Nanobody design against a Streptomyces RelE family toxin

The target was a RelE family toxin from a type II toxin-antitoxin system of Streptomyces.

Target sequence: MPLVLSRAAARALQRLERSDAREHARIREHLAEIEADPTGRHSTALVHLRGRRSRCGAWRLMYDLGDPIRVRTISHRRNAYAQKG

Starting nanobody, numbered sequentially rather than by an antibody scheme: QVQLVESGGSLVQPGGSLRLSCAASGRSFSSYAMGWFRQAPGKEREFVAAINRRGNYTNYADSAKGRFTLSRDNTKNTVYLQMNSLKPDDTAVYYCAAILFMTEDDEESLADYWGQGTQVTVSS

The predicted pose of the binder on its target:
Amino acid sequence: MPLVLSRAAARALQRLERSDAREHARIREHLAEIEADPTGRHSTALVHLRGRRSRCGAWRLMYDLGDPIRVRTISHRRNAYAQKG
Amino acid sequence: QVQLVESGGSLVQPGGSLRLSCAASGRSFSSYAMGWFRQAPGKEREFVAAINRRGNYTNYADSAKGRFTLSRDNTKNTVYLQMNSLKPDDTAVYYCAAILFMTEDDEESLADYWGQGTQVTVSS
């Protein structure tokens, strides 16, 4: 199932590339994991029908199942927790 | 690191067909989605088509739907754009791009690598 990034997720990934190349690489690998297995052990269902959350270290990736899979946000745990998202 | 080289651009008559190729060298070709963009004289560069890294999902601009077919061969590290029913409005330099993940807006600014371009001219 193909994966696409929202504008917000893409910008977050671009910012991460500039600020922390190792974390950027880890997030890239995790996006590939989501694309390959979107509902696997790494993933938690959210309240709304198609919503999923996945964690990569201190980062949270929120995405919606579909054709394509849409990654809504990529955020640091501290920021995601503070936003009650 | 990926280097991209387009080929196959030519002068063709309206209604003709042309197949563009984009050969990639370097590692990790199969890790990228691949896209084609084009820029006509006096116009901004525009999206034409993209294919995901596995080759099982494609997206086409409205101007390309039904006439162009994008495919990839990961064993040859090559992407192909088959262009049929060509029109004068298809005249442009065509660029191949490697994109880590496709975006919902087909944003060219997220492409990691670009080719040099190949000229397609459709003249009556």

All structures and effects were computed rather than measured, with each outcome drawn from a comparison of predicted interfaces.

The first round made two replacements in the binder's CDR3, Phe101Thr and Leu110Val, and the variant underperformed the starting design in silico. Both removed hydrophobic bulk, one trading an aromatic ring for a small polar group and the other shortening an aliphatic side chain. Neither design had a reliable predicted position on the target, so no contact could explain the result. The starting design remained the incumbent.

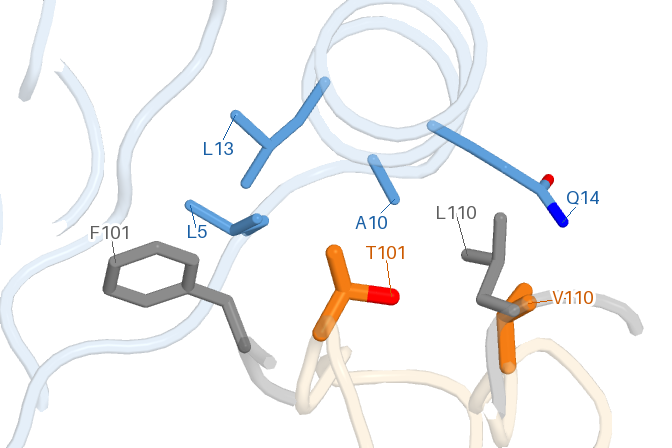
Phe101Thr and Leu110Val near target Leu5, Ala10, Leu13 and Gln14, with the old binder laid onto the new pose, old side chains in gray, new ones in orange and target residues in blue. Dashes in these pictures mark polar contacts in a single prediction; the text counts only contacts that most of the models share.

Round two tried Arg53Leu in CDR2, which underperformed the incumbent in silico. A long, positively charged side chain became a shorter hydrophobic one that could not form salt bridges. The binder's placement was uncertain with either residue, and the arginine stayed.

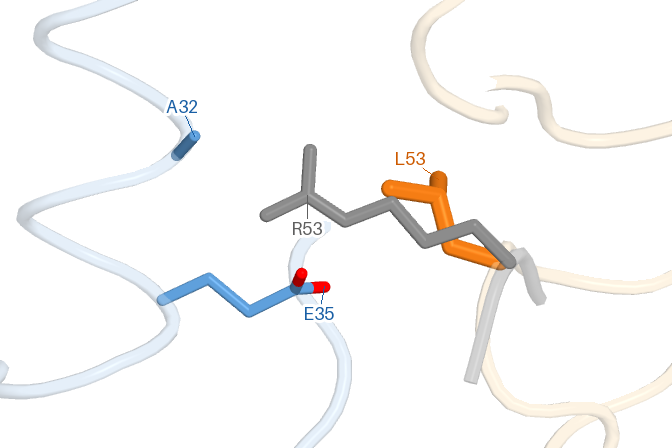
Arg53Leu, shown with target Ala32 and Glu35.

Leu100Glu and Leu110Ser came together in round three, and the pair underperformed in silico. Two CDR3 leucines gave way to polar residues, one adding negative charge to an already acidic loop. No dependable complex emerged, and the effects of the two replacements could not be separated.

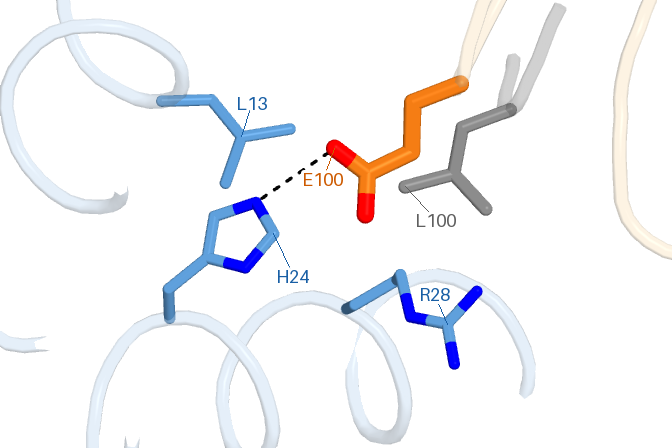
Leu100Glu, shown with target Leu13, His24 and Arg28.

In round four, the CDR2 replacement Asn52Lys underperformed the incumbent in silico. It exchanged a compact amide, able to both donate and accept hydrogen bonds, for a long, flexible cation. Extra positive charge at this position left the docking as unresolved as before.

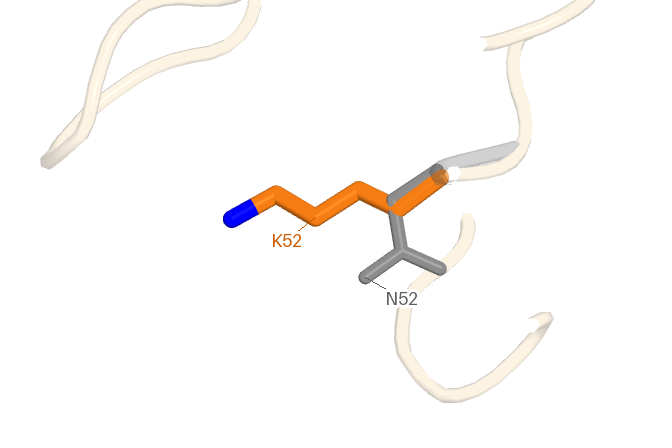
Asn52Lys, with the old binder laid onto the new pose and no target residue near enough to draw.

Round five combined Leu110Ala with Ala111Val, giving a variant that underperformed in silico. In effect, a branched hydrophobic side chain moved one step along CDR3. Neither arrangement produced a trustworthy pose from which to read a cause.

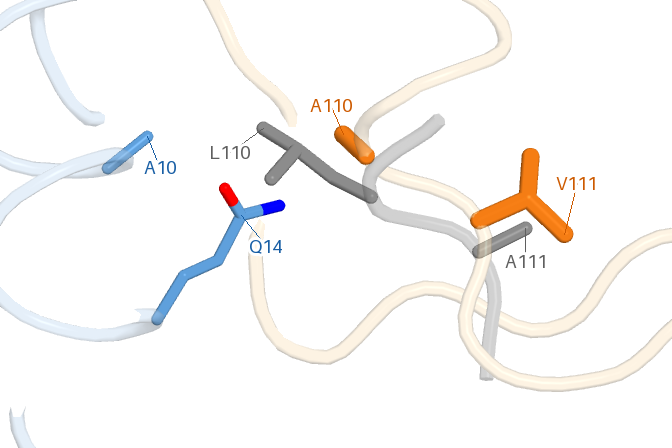
Leu110Ala and Ala111Val, shown with target Ala10 and Gln14.

Phe101Asn, alone in round six, underperformed in silico. Contacts again could not be assigned, but this time the setback belonged to a single CDR3 position. It suggested that the large nonpolar ring offered something a small polar amide could not, in keeping with the first round.

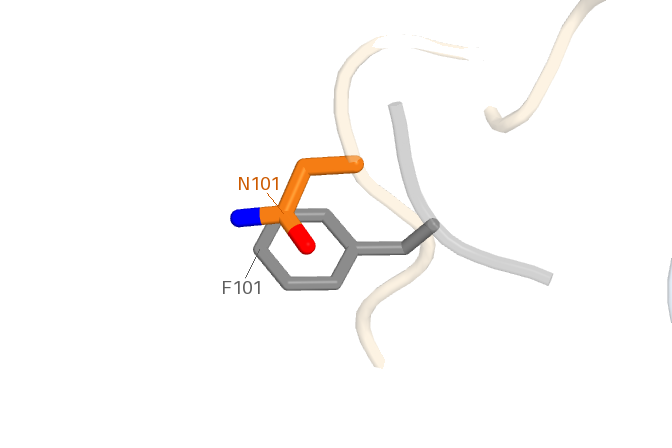
Phe101Asn, with the old binder overlaid on the new pose and no target residue within drawing range.

With Leu110Asp in round seven, the design underperformed the incumbent in silico. Aspartate branches much as leucine does, but it carries a negative charge and is costly to remove from water. Either the lost hydrophobic surface or the added acid in CDR3 may have mattered, though the pose was too uncertain to tell.

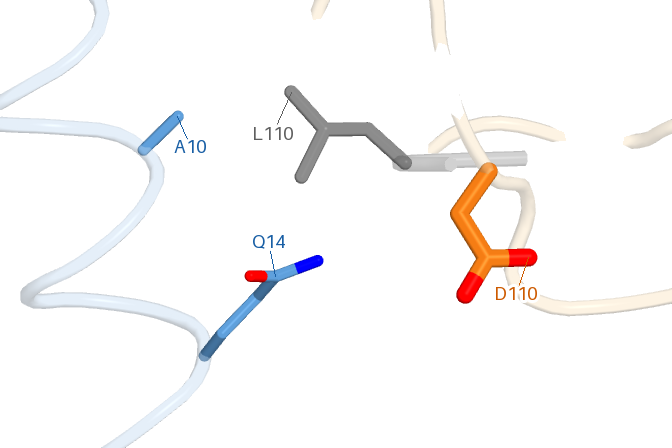
Leu110Asp, shown with target Ala10 and Gln14.

Round eight paired Arg53Thr with Tyr57Phe in CDR2 and underperformed in silico. The first replacement removed a positive charge, and the second removed a hydroxyl while preserving the ring. The binder still had no settled placement, and this round alone could not assign the loss to either change.

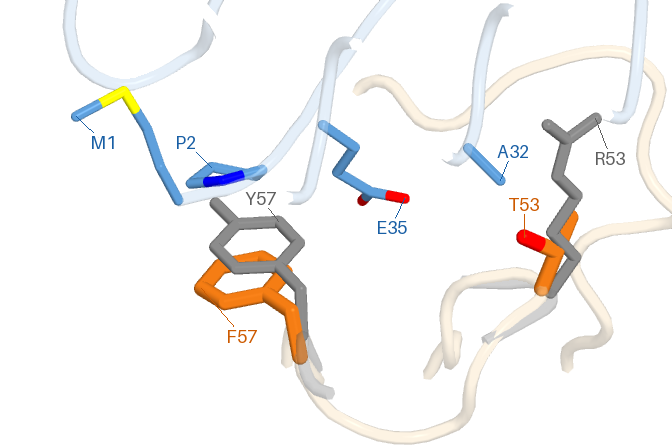
Arg53Thr and Tyr57Phe near target Met1, Pro2, Ala32 and Glu35, with the old binder laid onto the new pose.

Round nine tested Leu110Ala by itself, and it underperformed in silico. Cutting this CDR3 side chain back to a methyl group was therefore unfavorable even without a neighboring change or a new charge. That pointed to a role for leucine's bulk, although there were no credible contacts to confirm it. The incumbent was still the starting design.

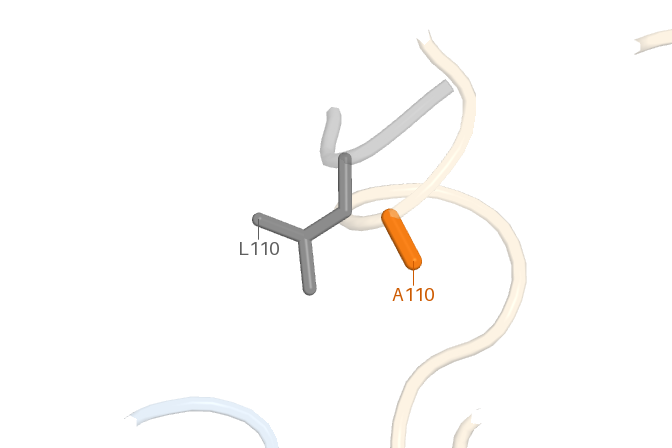
Leu110Ala, with the old binder overlaid on the new pose and no target residue close enough to show.

In round ten, Asp112Lys reversed a charge near the end of CDR3 and outperformed the incumbent in silico by a wide margin. Where the aspartate design had lacked a reliable pose, the binder now had a defined one, with Lys112 lying against target Glu17 and forming a salt bridge to it. An aspartate in that place would probably have repelled the glutamate, so the reversal may have turned an obstacle into an anchor. The Lys112 design became the incumbent.

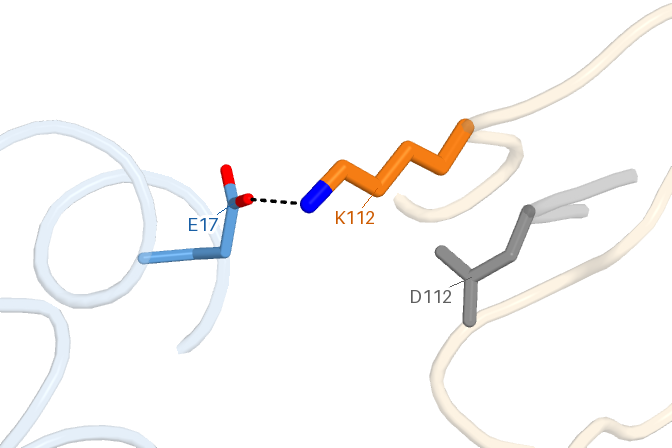
Asp112Lys, shown with target Glu17.

Tyr57Thr, in round eleven, underperformed the new incumbent badly in silico. The CDR2 tyrosine had rested against target Pro2, Val4 and Pro68, a largely nonpolar patch, and with threonine the binder lost its well-defined pose altogether. The short, branched side chain probably lacked the reach and surface to cover that patch.

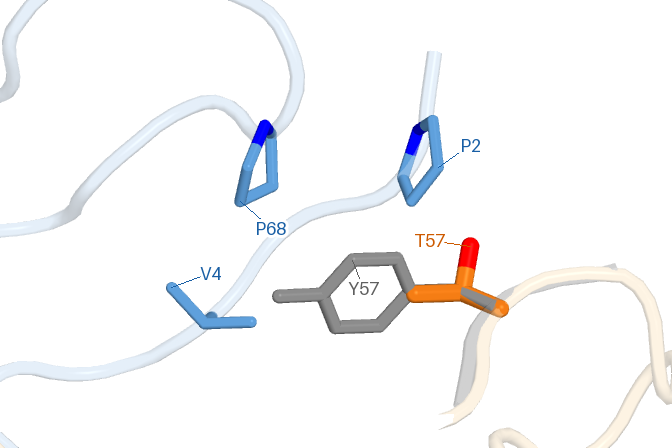
Tyr57Thr near target Pro2, Val4 and Pro68, with the variant laid onto the earlier design's pose.

Round twelve joined Asn56Thr in CDR2 to Leu110Ala in CDR3, and the variant greatly underperformed in silico. Asn56 had only grazed target Pro2, and threonine made no consistent contact. Leu110 had packed against target Ala10 and Gln14, whereas alanine merely brushed Gln14. Elsewhere, binder Phe101 shifted from target Leu3 and Leu31 to Ala10 and Leu13, and binder Met102 picked up target Val4. Lost leucine packing on the target helix was a plausible cause, but a contribution from position 56 could not be excluded.

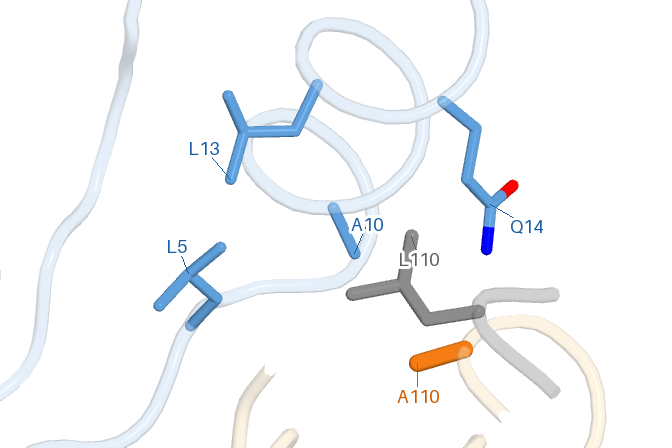
Leu110Ala, shown with target Leu5, Ala10, Leu13 and Gln14.

Tyr57Gln and Ser109His, in round thirteen, together underperformed in silico by a large margin. In the incumbent, Tyr57 covered target Pro2, Val4 and Pro68, while Ser109 in CDR3 made a backbone hydrogen bond to target Gln14. The variant could no longer be placed with confidence. Glutamine may have been a poor substitute for the broad ring, or histidine may have crowded the helix; the pairing left both possibilities open.

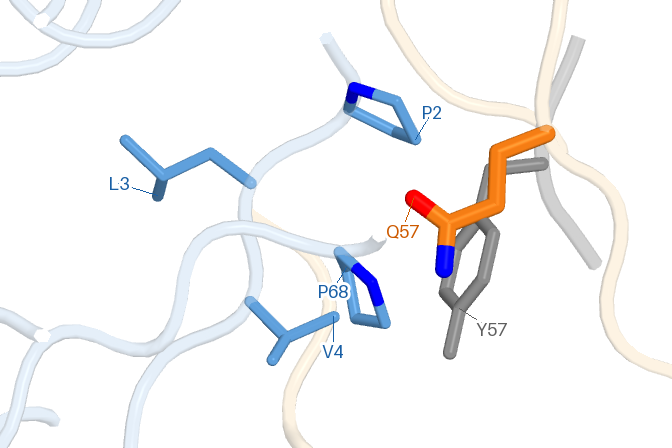
Tyr57Gln, shown with target Pro2, Leu3, Val4 and Pro68.

Round fourteen isolated Tyr57Phe, which ran about level with the incumbent in silico. Phenylalanine met the same target residues as tyrosine, namely Pro2, Val4 and Pro68. The hydroxyl thus appeared dispensable, and the position seemed to depend more on a large side chain with surface to lay against the target. The incumbent kept its tyrosine.

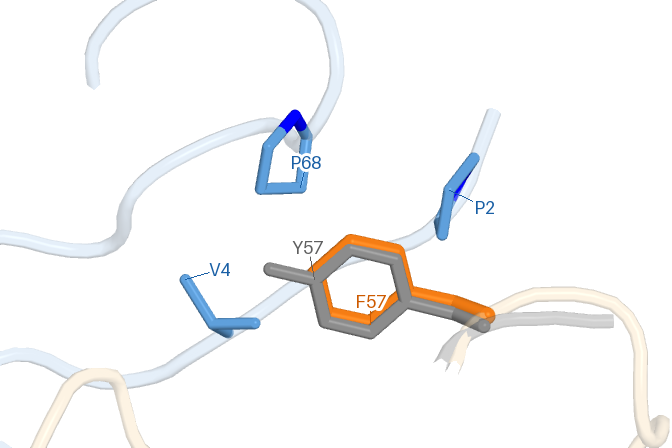
Tyr57Phe, shown with target Pro2, Val4 and Pro68.

In round fifteen, Ser109Gly with Leu110Ala heavily underperformed in silico. Glycine preserved the hydrogen bond to target Gln14, as a bond made through the backbone allows. Alanine, however, gave up leucine's packing on target Ala10 and kept only a glancing contact with Gln14. Binder Phe101 again left target Leu3 and Leu31 for Ala10 and Leu13, and binder Met102 again met target Val4. The same rearrangement in two variants sharing Leu110Ala suggested that the ring was sliding toward space the leucine had vacated, although glycine's flexibility may have added to the loss.

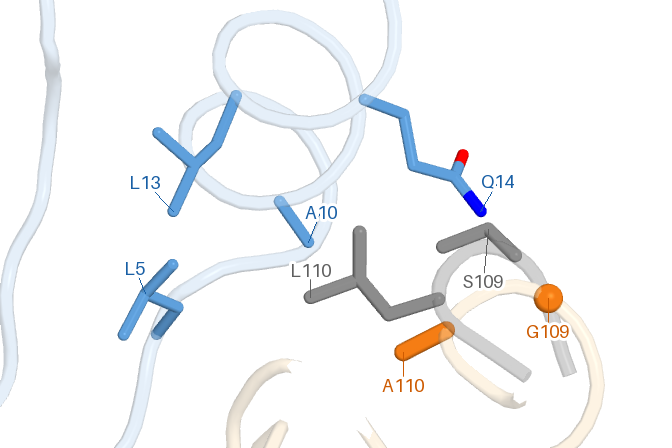
Ser109Gly and Leu110Ala, shown with target Leu5, Ala10, Leu13 and Gln14.

Round sixteen made Asp106Ser in the acidic stretch of CDR3, and the result underperformed in silico. Aspartate had lain against the oppositely charged target Arg7, while serine found no lasting partner. Binder Glu107 formed new salt bridges with target Arg7 and Arg11, and binder Met102 gained target Val4, but binder Leu110 lost its packing on target Gln14. The new salt bridges apparently did not make up for the disturbed seating of the loop, and Asp106 was retained.

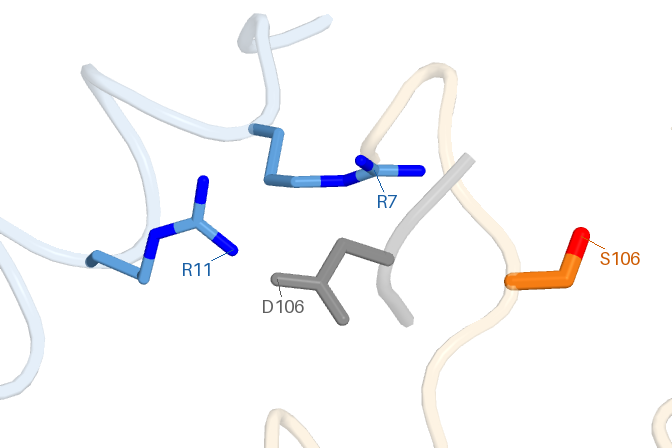
Asp106Ser, shown with target Arg7 and Arg11.

Thr103Val, a CDR3 replacement in round seventeen, outperformed the incumbent in silico. Threonine had only skimmed target Val4, Leu5 and Ala10, whereas valine packed against Ala10. The two side chains are nearly the same shape, and a methyl in place of the hydroxyl probably suited these nonpolar surroundings better.

Contacts also changed at a distance, so the gain may not have been purely local. Binder Leu100 moved from target Glu17 to Arg28, and binder Phe101 gained target Leu13 and Arg28 while losing Leu3. A backbone hydrogen bond from binder Ser31 to target Arg28 disappeared. Val103 was carried forward with Lys112.

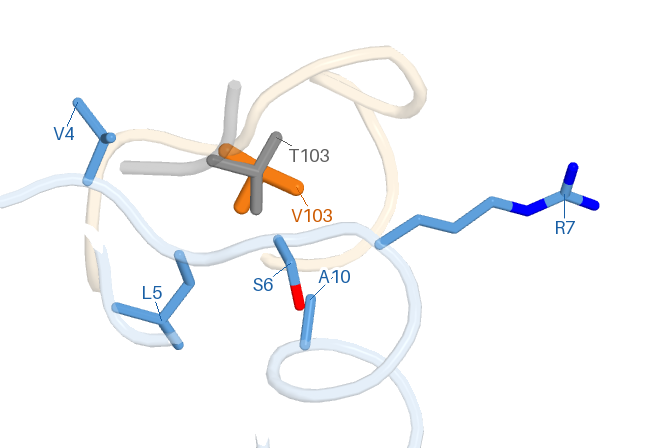
Thr103Val, shown with target Val4, Leu5, Ser6, Arg7 and Ala10.

Round eighteen introduced Arg54Tyr and Tyr57Arg in CDR2, and the combination outperformed the incumbent in silico. Arg54 had scarcely reached target Met1, but Tyr54 lay against target Ala32 and Ala36 and hydrogen bonded to the backbone of Ala32. Small alanines leave a helix surface open, which may have made room for the ring. At position 57, tyrosine's contacts with target Pro2, Val4 and Pro68 gave way to arginine's with Met1, Pro2 and Glu35. Arginine's long chain plausibly supplied packing surface while bringing positive charge near the glutamate.

Binder Asn52 also gained packing against target Pro2 and Glu35, with a hydrogen bond to the latter. In exchange, binder Arg53 lost its salt bridge to target Glu35, Phe101 lost target Leu13, and Leu110 lost target Ala10. Neither replacement was tried alone, so the credit belonged to the pair, and both were kept.

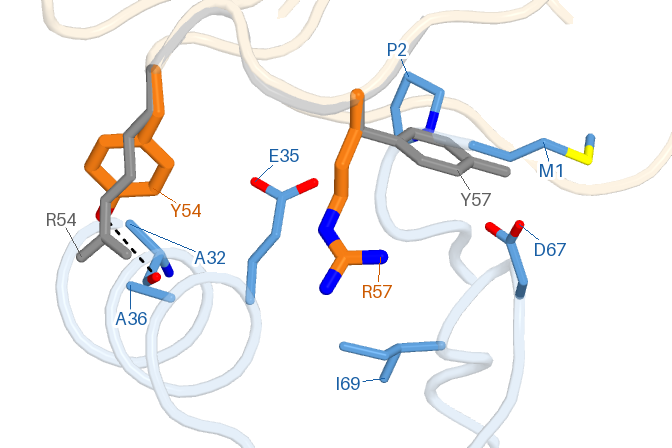
Arg54Tyr and Tyr57Arg near target Met1, Pro2, Ala32, Glu35, Ala36, Asp67 and Ile69, with the old binder laid onto the new pose.

The best design overall carried Arg54Tyr, Tyr57Arg, Thr103Val and Asp112Lys. It far outperformed the starting nanobody in silico, and its interface was predicted with confidence.

Final sequence: QVQLVESGGSLVQPGGSLRLSCAASGRSFSSYAMGWFRQAPGKEREFVAAINRYGNRTNYADSAKGRFTLSRDNTKNTVYLQMNSLKPDDTAVYYCAAILFMVEDDEESLAKYWGQGTQVTVSS

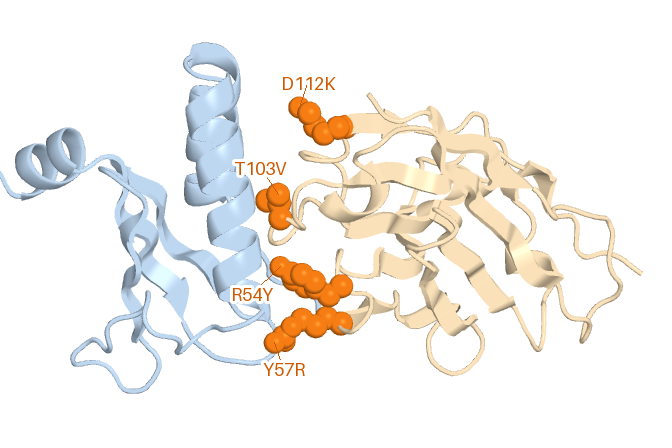
The whole final complex, with the target in pale blue, the binder in pale orange and the side chains that differ from the start as orange spheres.

For this target, the predictions favored a CDR3 with hydrophobic side chains at positions 100, 101, 103 and 110. In the final model, Leu100 rested on target Arg28, and Phe101 lay against target Leu5, Arg28, Leu31 and, once more, Leu3. Val103 met target Arg7 and Ala10, and Leu110 met target Gln14. Binder Met102 and Glu104 made backbone-to-backbone hydrogen bonds with target Leu5, and Ser109 kept its backbone bond to target Gln14, so the loop's shape probably mattered too. Complementary charges accompanied this packing, with salt bridges from Glu104 to target Arg70, Asp106 to target Arg7 and Lys112 to target Glu17. The lysine was the only replacement to bring a large predicted gain.

In CDR2, the predictions favored tyrosine at 54, over target Ala32 and Ala36, together with a large side chain at 57 against target Pro2. Tyrosine and phenylalanine served about equally at 57, and arginine was favored in combination with Tyr54. Binder Asn52 supplied a hydrogen bond to target Glu35, Asn59 touched target Met1, and Arg53 formed a salt bridge to target Glu29 despite lying near the like-charged Arg28.

The predictions disfavored an acid at binder position 112, serine at 106, threonine at 57, leucine at 53 and a small polar residue at 101, although the last two were tried only before a reliable pose existed. Every variant that made Leu110 smaller or more polar underperformed in silico, making that leucine the most consistently supported residue to keep.